A binder for the Veg protein of Clostridium has to fit a surface where nonpolar side chains lie among hydroxyl groups, exposed loop backbone and an acidic side chain. Covering the nonpolar parts is favorable, but polar groups that lose their water need new partners.

Target sequence: MELNKTIATIKKDIQNHLGEKVTLKANGGRKKILVNDGVIESVHPSIFVVRLENDTQRTVTYSYSDVLTKTVLLYYPV

Starting binder: SDEAMAERILRRVFRELGVTSPSQRREIRRNAEQALREMQEHGVSPDERRRKLATHVYLYAAELLAQQ

Here is the predicted structure of the unmutated complex.
């Protein structure tokens, strides 16, 4: 099995967590980490959408390439 | 315009990775256009669309070429 991450493997992993809670950690610049908790609301061919728990009227959108480059990190609570 | 930006990104990626196959170029373009539409539909800002699309197209093309 190929051990390197690809867009395809990252998409599959995120698809497996559709509708589940996730913590998103992203570099906000100036040595600041932006942390958001939400639910993976939708998965699309190139992007996924997370609905924020602290403000359910808001969503954030990331691409699978953002995950691949570690622009955003995903953590699934146990 | 987003269309002009996407064309510039595609030309750069094709040049940088040496993509000459018409079928591969068509697939990379199809994927890029789909990614752009998704970003537009889901509120990604114009500046973020440019950055995200550039990174996405390059990585997708590299991944596609590696499957050869």
């Amino acid at each position: 099995m190929e051990l390197n991450k690809t867009i395809a493997t990252i998409k599959k992993d995120i698809q497996n967590h559709l509708g589940e809670k996730v913590t998103l950690k992203a570099n906000g610049g100036r040595k600041k980490i932006l942390v958001n908790d939400g639910v993976i609301e939708s998965v699309h061919p190139s992007i996924f959408v997370v609905r924020l728990e602290n403000d359910t009227q808001r969503t954030v959108t990331y691409s699978y390439s953002d995950v691949l480059t570690k622009t955003v990190l995903l953590y699934y609570p146990v | 315009s987003d269309e002009a930006m996407a064309e510039r990104i595609l030309r750069r990626v094709f040049r940088e990775l040496g993509v000459t196959s018409p079928s591969q170029r068509r697939e990379i373009r199809r994927n890029a256009e789909q990614a752009l539409r998704e970003m537009q539909e889901h509120g990604v800002s114009p500046d973020e669309r440019r950055r995200k699309l550039a990174t996405h197209v390059y990585l997708y093309a590299a991944e596609l070429l590696a499957q050869q």

All structures and binding effects here are computed rather than measured, and may be mistaken.

The 68-residue binder lays its second helix against the target's loop from His44 to Ser46 and the adjoining strand. Its third helix faces the target's Ser65 to Thr69 and reaches Thr6 and Ile7. Mutations are always in the binder, and each variant is compared with the baseline, the best design so far.

## Variant 1: position 55

T55L replaces a third-helix threonine that only grazes the target's Ser65 and Thr69. The variant is predicted to bind much worse and is discarded. No reliable complex emerges, perhaps because leucine is too bulky or nonpolar for a site beside two hydroxyls.

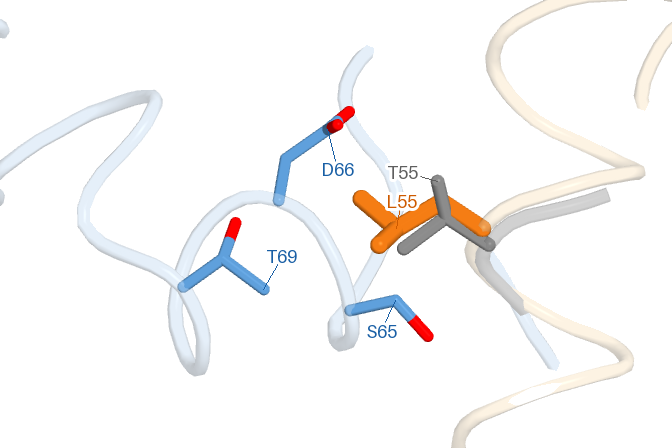
T55L near the target's Ser65, Asp66 and Thr69, with the old side chain gray, the new one orange and target residues blue. In every panel, a dashed line is a polar contact in that particular model; a bond that most other predictions lack is treated as absent in the text.

## Variant 2: positions 42, 44 and 63

In H42W/V44L/E63Q, the outgoing His42 hydrogen-bonds to the target's His44 and Thr61 and rests against Ile47 and Val49. Binder Val44 touches Thr61, while Glu63 contacts Thr6 and hydrogen-bonds to the Ile7 backbone. Predicted binding is much worse, so the baseline stays. The placement becomes uncertain; tryptophan may crowd the strands, but no single mutation can be blamed.

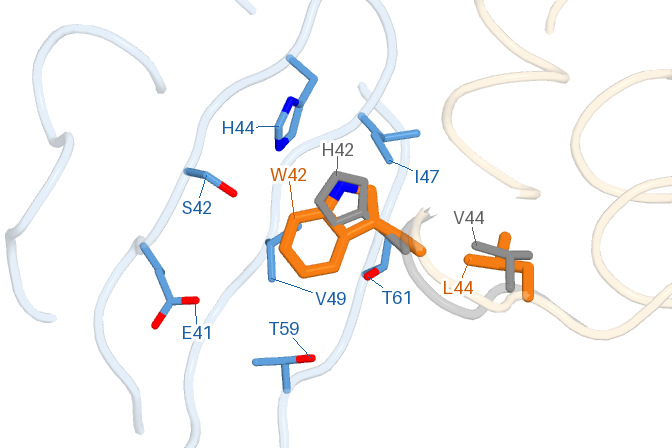
H42W and V44L beside the target's His44, Ile47, Val49 and Thr61.

## Variant 3: position 38

E38L removes a second-helix glutamate that lies along the target's His44 to Ile47 and hydrogen-bonds to the backbone of Ser46 and Ile47. This variant is predicted to bind much worse and is dropped. It has no dependable binding mode, plausibly because leucine cannot accept hydrogen bonds from the loop.

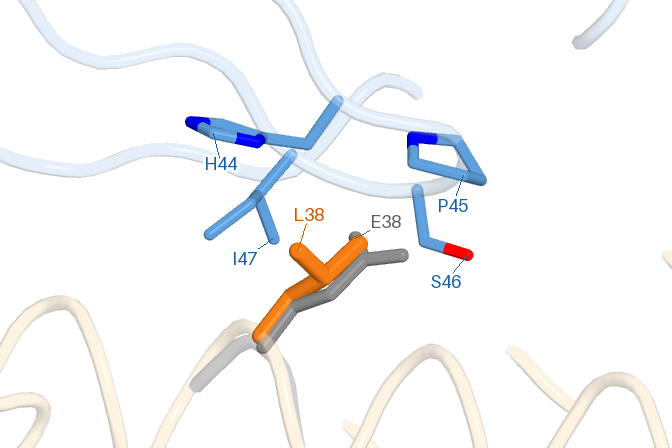
E38L, overlaid on the earlier pose, at the target's His44, Pro45, Ser46 and Ile47.

## Variant 4: position 51

R51N shortens a third-helix arginine that brushes the target's Asp66 and Thr71. The variant is predicted to bind better and becomes the baseline. Asn51 makes no lasting contact, although binder Tyr60 now meets the target's Ile7. The arginine may have offered little while neighboring Lys52 already paired with Asp66.

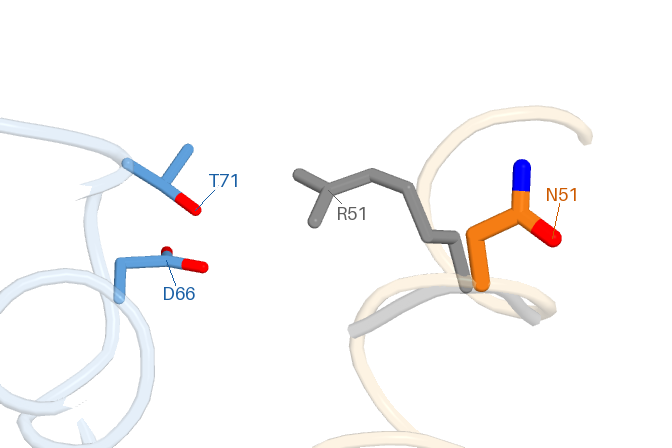
R51N near the target's Asp66 and Thr71.

## Variant 5: position 34

Q34M exchanges a second-helix glutamine that rests against the target's Pro45. Binding is predicted to be much worse, and glutamine is kept. Methionine still touches Pro45, so the contacts do not explain the loss.

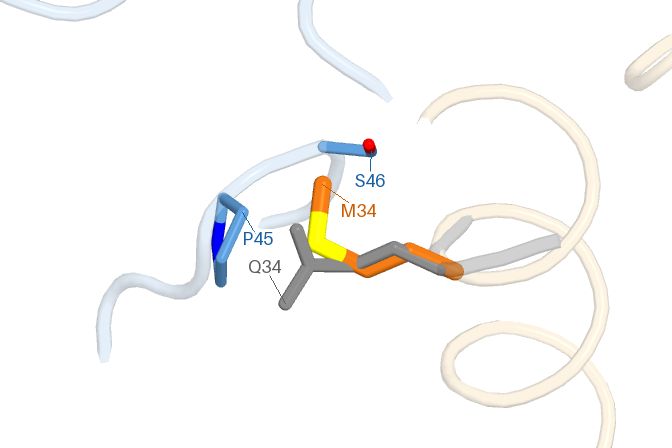
Q34M beside the target's Pro45 and Ser46.

## Variant 6: positions 51, 52 and 64

N51R/K52M/L64Y restores the arginine and replaces Lys52, which forms a salt bridge with the target's Asp66. Neither Asn51 nor Leu64 has a steady target contact. The combination is predicted to bind much better, and all three mutations enter the baseline.

Arg51 takes over the salt bridge, Met52 lies against the target's Thr61, Tyr62 and Ser63, and Tyr64 stays off the interface. Binder Met39 gains contact with Ile47, while the His42–Thr61 hydrogen bond and Tyr60–Ile7 contact disappear. The likely advantage is a division of labor, with arginine pairing the charge and methionine covering the strand, though the individual effects are not separated.

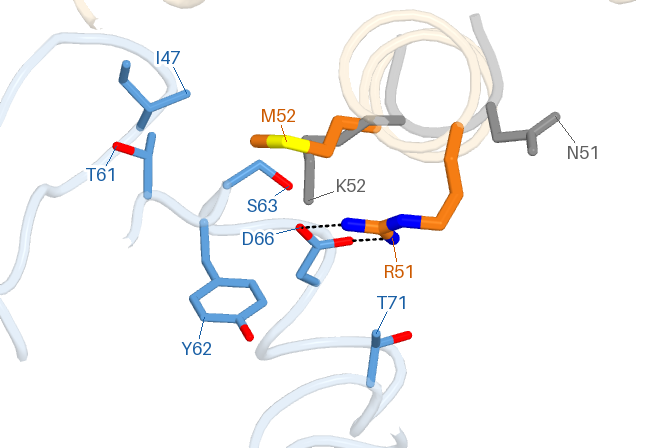
K52M and N51R facing the target's Thr61, Tyr62, Ser63 and Asp66.

## Variant 7: positions 34, 39 and 59

Q34L/M39F/L59F changes residues that touch the target's Pro45, Ile47 and Ser65, respectively. It is predicted to bind worse and is set aside. Leu34 leaves Pro45, Phe39 keeps Ile47, and Phe59 shifts to Leu68 and Thr69. Binder Glu38 gains a hydrogen bond to Ser46 but loses the one to the Ile47 backbone, and Met52 leaves Thr61. The rings may be nudging the helices out of position.

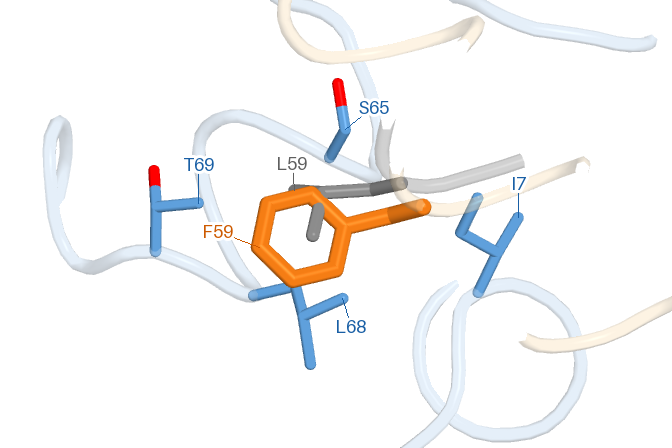
L59F among the target's Ile7, Ser65, Leu68 and Thr69.

## Variant 8: position 42

H42T replaces the histidine that hydrogen-bonds to the target's His44 and covers Ile47 and Val49. Predicted binding is about the same, and the baseline stands. Threonine touches all three without the hydrogen bond, suggesting that fit matters more here. Also lost, at no evident net cost, are binder His56's hydrogen bond to Ser65, and Glu63's close contact with Thr6 and bond to the Ile7 backbone.

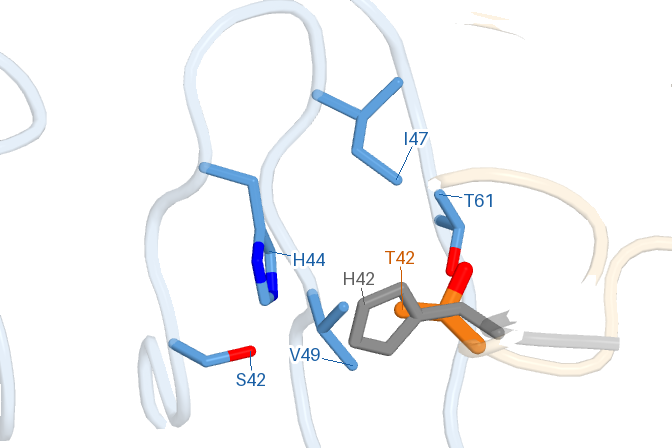
H42T against the target's His44, Ile47 and Val49.

## Variant 9: positions 51, 55 and 56

R51H/T55R/H56S alters the arginine paired with the target's Asp66, the threonine skimming Ser65 and Thr69, and the histidine bonded to Ser65. The variant is predicted to bind much worse and is not retained. Arg55 now bridges to Asp66, His51 is out of contact and Ser56 scarcely reaches Ser65. Binder His42 regains its bond to Thr61, but Met52 parts from Thr61 and Glu63 loosens from Thr6. A salt bridge from another helical turn apparently cannot compensate.

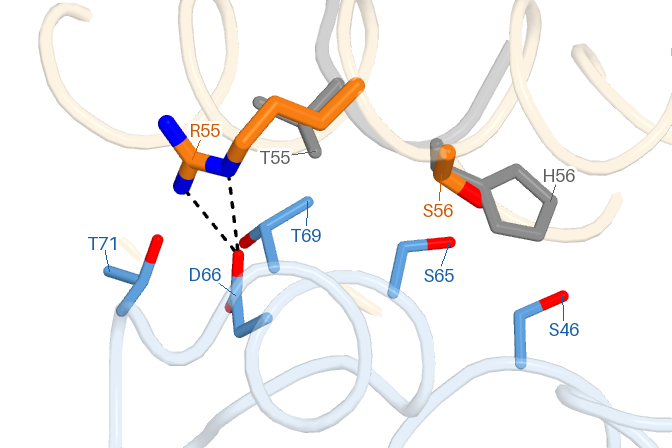
T55R and H56S near the target's Ser65, Asp66 and Thr69.

## Variant 10: positions 42, 44 and 63

H42Y/V44I/E63L replaces the histidine over the target's His44, Ile47 and Val49, the loop valine on Thr61, and the glutamate bonded to Thr6 and the Ile7 backbone. Much worse binding is predicted, leaving the baseline in place. Tyr42 and Ile44 preserve their predecessors' contacts, whereas Leu63 touches Leu3 and Ile7 without hydrogen bonds. The Met52–Thr61 and His56–Ser65 contacts also go. Lost polar pairing, added bulk or both could be responsible.

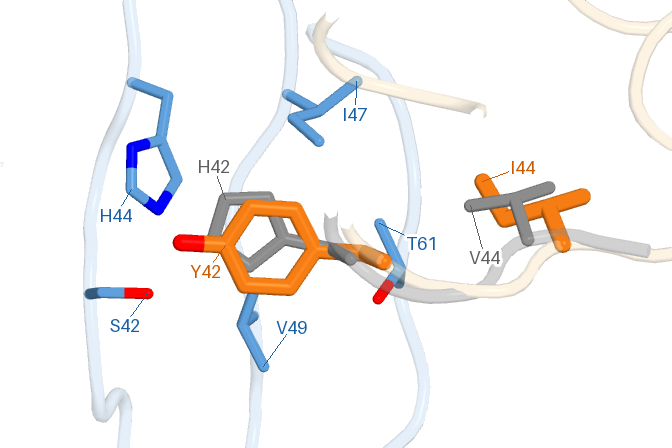
H42Y and V44I beside the target's His44, Ile47, Val49 and Thr61.

## Variant 11: position 38

E38M substitutes methionine for the glutamate bonded to the backbone of the target's Ser46 and Ile47. The variant is predicted to bind much worse and is abandoned. No convincing arrangement of the complex is found. Methionine has comparable length and flexibility, which points to the carboxylate as the missing feature.

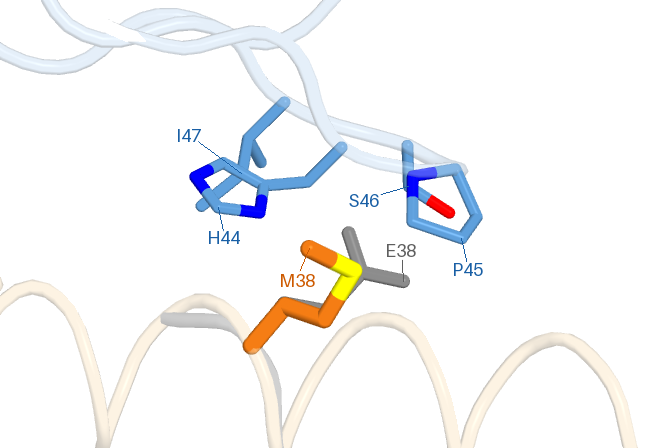
E38M, superimposed on the earlier pose, beside the target's loop from His44 to Ile47.

## Variant 12: position 13

V13T adds a hydroxyl at a first-helix position with no persistent target contact. Predicted binding is essentially unchanged, so valine stays. Threonine also remains clear of the target, and its similar shape probably disturbs the binder little.

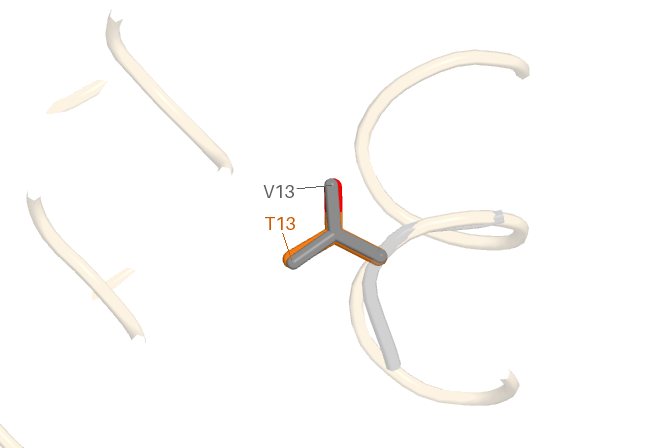
V13T, with no target residue close enough to draw.

## Variant 13: position 38

E38N puts a shorter, neutral amide in place of the glutamate that holds the target's Ser46 and Ile47 backbone. Once again the variant is predicted to bind much worse and is discarded. Its position on the target is unresolved. Together with leucine and methionine, asparagine suggests that neither bulk nor polarity suffices: the loop seems to need a carboxylate at the right reach.

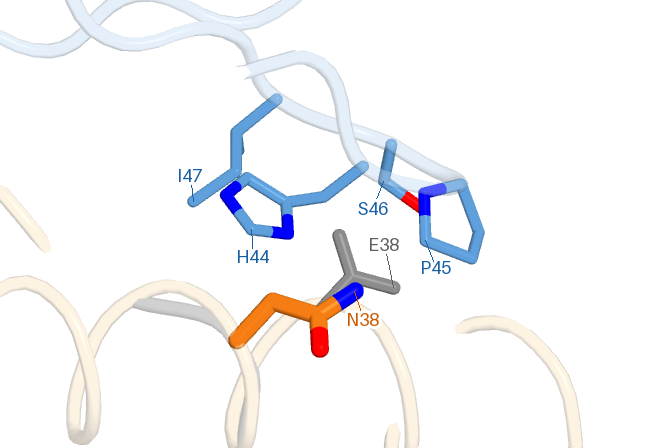
E38N, laid onto the earlier pose, near the target's Pro45, Ser46 and Ile47.

## Variant 14: position 59

L59D introduces a charge where a third-helix leucine leans on the target's Ser65. It is predicted to bind about equally well, and the baseline keeps leucine. Asp59 hydrogen-bonds to Ser65 and touches Leu68. Binder Thr55 also bonds to Ser65 through backbone, while His56 loses its bond. These exchanges may simply balance.

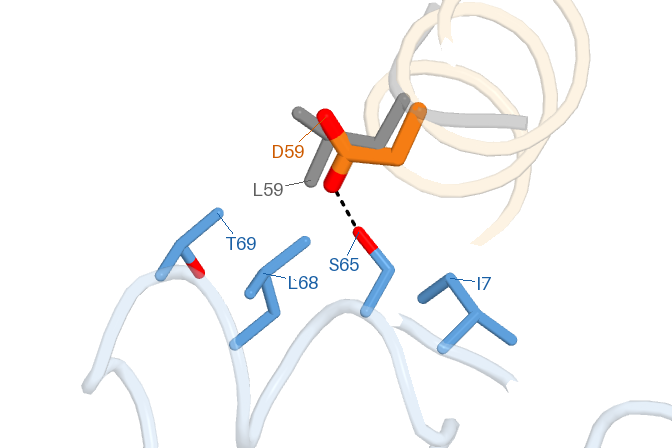
L59D beside the target's Ser65, Leu68 and Thr69.

## Variant 15: positions 39, 56 and 63

M39F/H56M/E63M changes the methionine on the target's Ile47, the histidine bonded to Ser65 and the glutamate bonded to Thr6 and Ile7. The prediction is much worse binding, and none is carried forward. Phe39 retains Ile47, Met56 merely skims Ser46 and Ser65, and Met63 moves to Leu3 and Asn4. Binder Met52 loses Thr61. Nonpolar contact seems a poor substitute for the hydrogen bonds, though Phe39 may contribute to the loss.

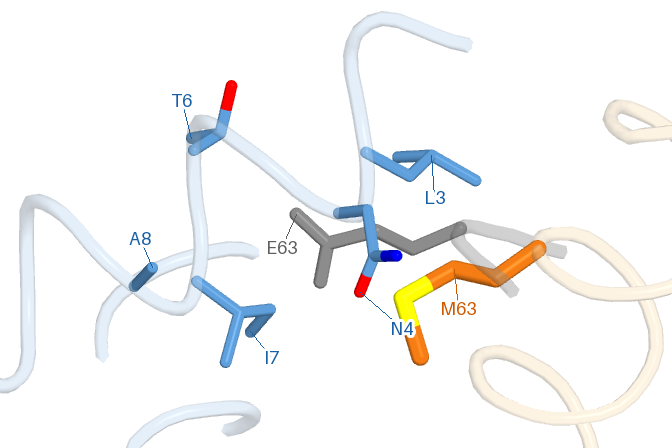
E63M near the target's Leu3, Asn4, Thr6 and Ile7.

## Variant 16: position 51

R51E reverses the charge of the residue paired with the target's Asp66. The variant is predicted to bind much worse, so arginine remains. Glu51 finds no stable partner, and the His56–Ser65 bond is lost. Asparagine was favorable here while Lys52 supplied the salt bridge; with Met52, this mutation leaves Asp66 unpaired and probably repelled.

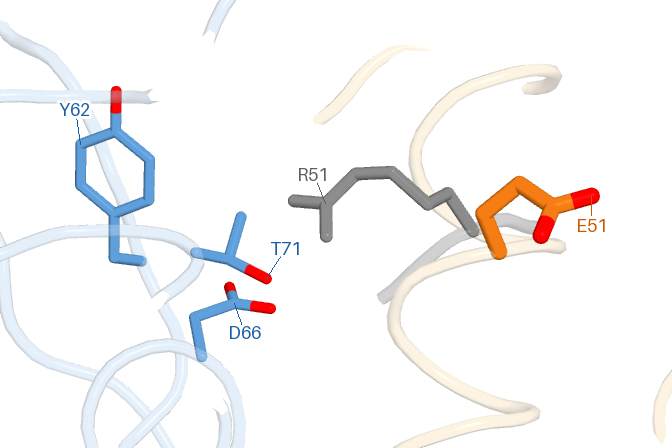
R51E near the target's Tyr62, Asp66 and Thr71.

## Variant 17: positions 11, 60 and 62

R11Q/Y60S/A62M alters two residues without steady target contacts, Arg11 and Ala62, and a tyrosine that just reaches the target's Ile7. Predicted binding hardly differs, and the baseline is retained. Gln11 and Met62 stay off the target, Ser60 grazes Ile7, and the His56–Ser65 bond lapses. These positions are probably too peripheral to matter much.

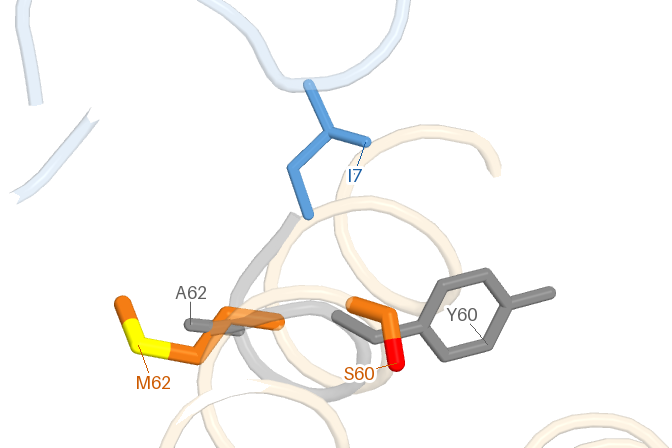
Y60S and A62M near the target's Ile7.

## What the target asks of a binder

The best design is variant 6, which differs from the start by K52M/L64Y. It has a confidently modelled interface and is predicted to bind much better than the starting binder.

Final binder: SDEAMAERILRRVFRELGVTSPSQRREIRRNAEQALREMQEHGVSPDERRRMLATHVYLYAAEYLAQQ

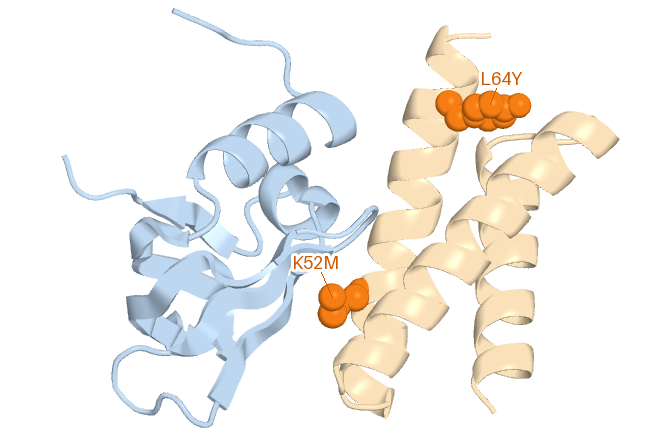
The final complex, with the target pale blue, the binder pale orange and side chains that differ from the start as orange spheres.

The predictions most clearly favor glutamate at binder position 38, accepting hydrogen bonds from the backbone of the target's Ser46 and Ile47. They also favor one positive charge paired with the target's Asp66, best supplied by Arg51 alongside a Met52 that covers Thr61 to Ser63. Binder Gln34 is preferred against Pro45, with Met39 and Val44 providing nonpolar contact with Ile47 and Thr61. Glu63 is worth keeping near the target's Thr6 and Ile7, although it was only replaced in combinations.

There is more freedom at binder position 42, where histidine or threonine serves, and at 59, which takes leucine or aspartate. The His56 hydrogen bond appears dispensable, and the tested changes at 11, 13, 60 and 62 have little effect.

The predictions argue against replacing Glu38, placing an acid at 51, or using leucine at 55 or methionine at 34. Large aromatic residues at 39, 42 and 59 also warrant caution, since each appears only in unfavorable combinations. Overall, the modelled site favors close nonpolar fit that leaves its loop backbone and aspartate with polar partners.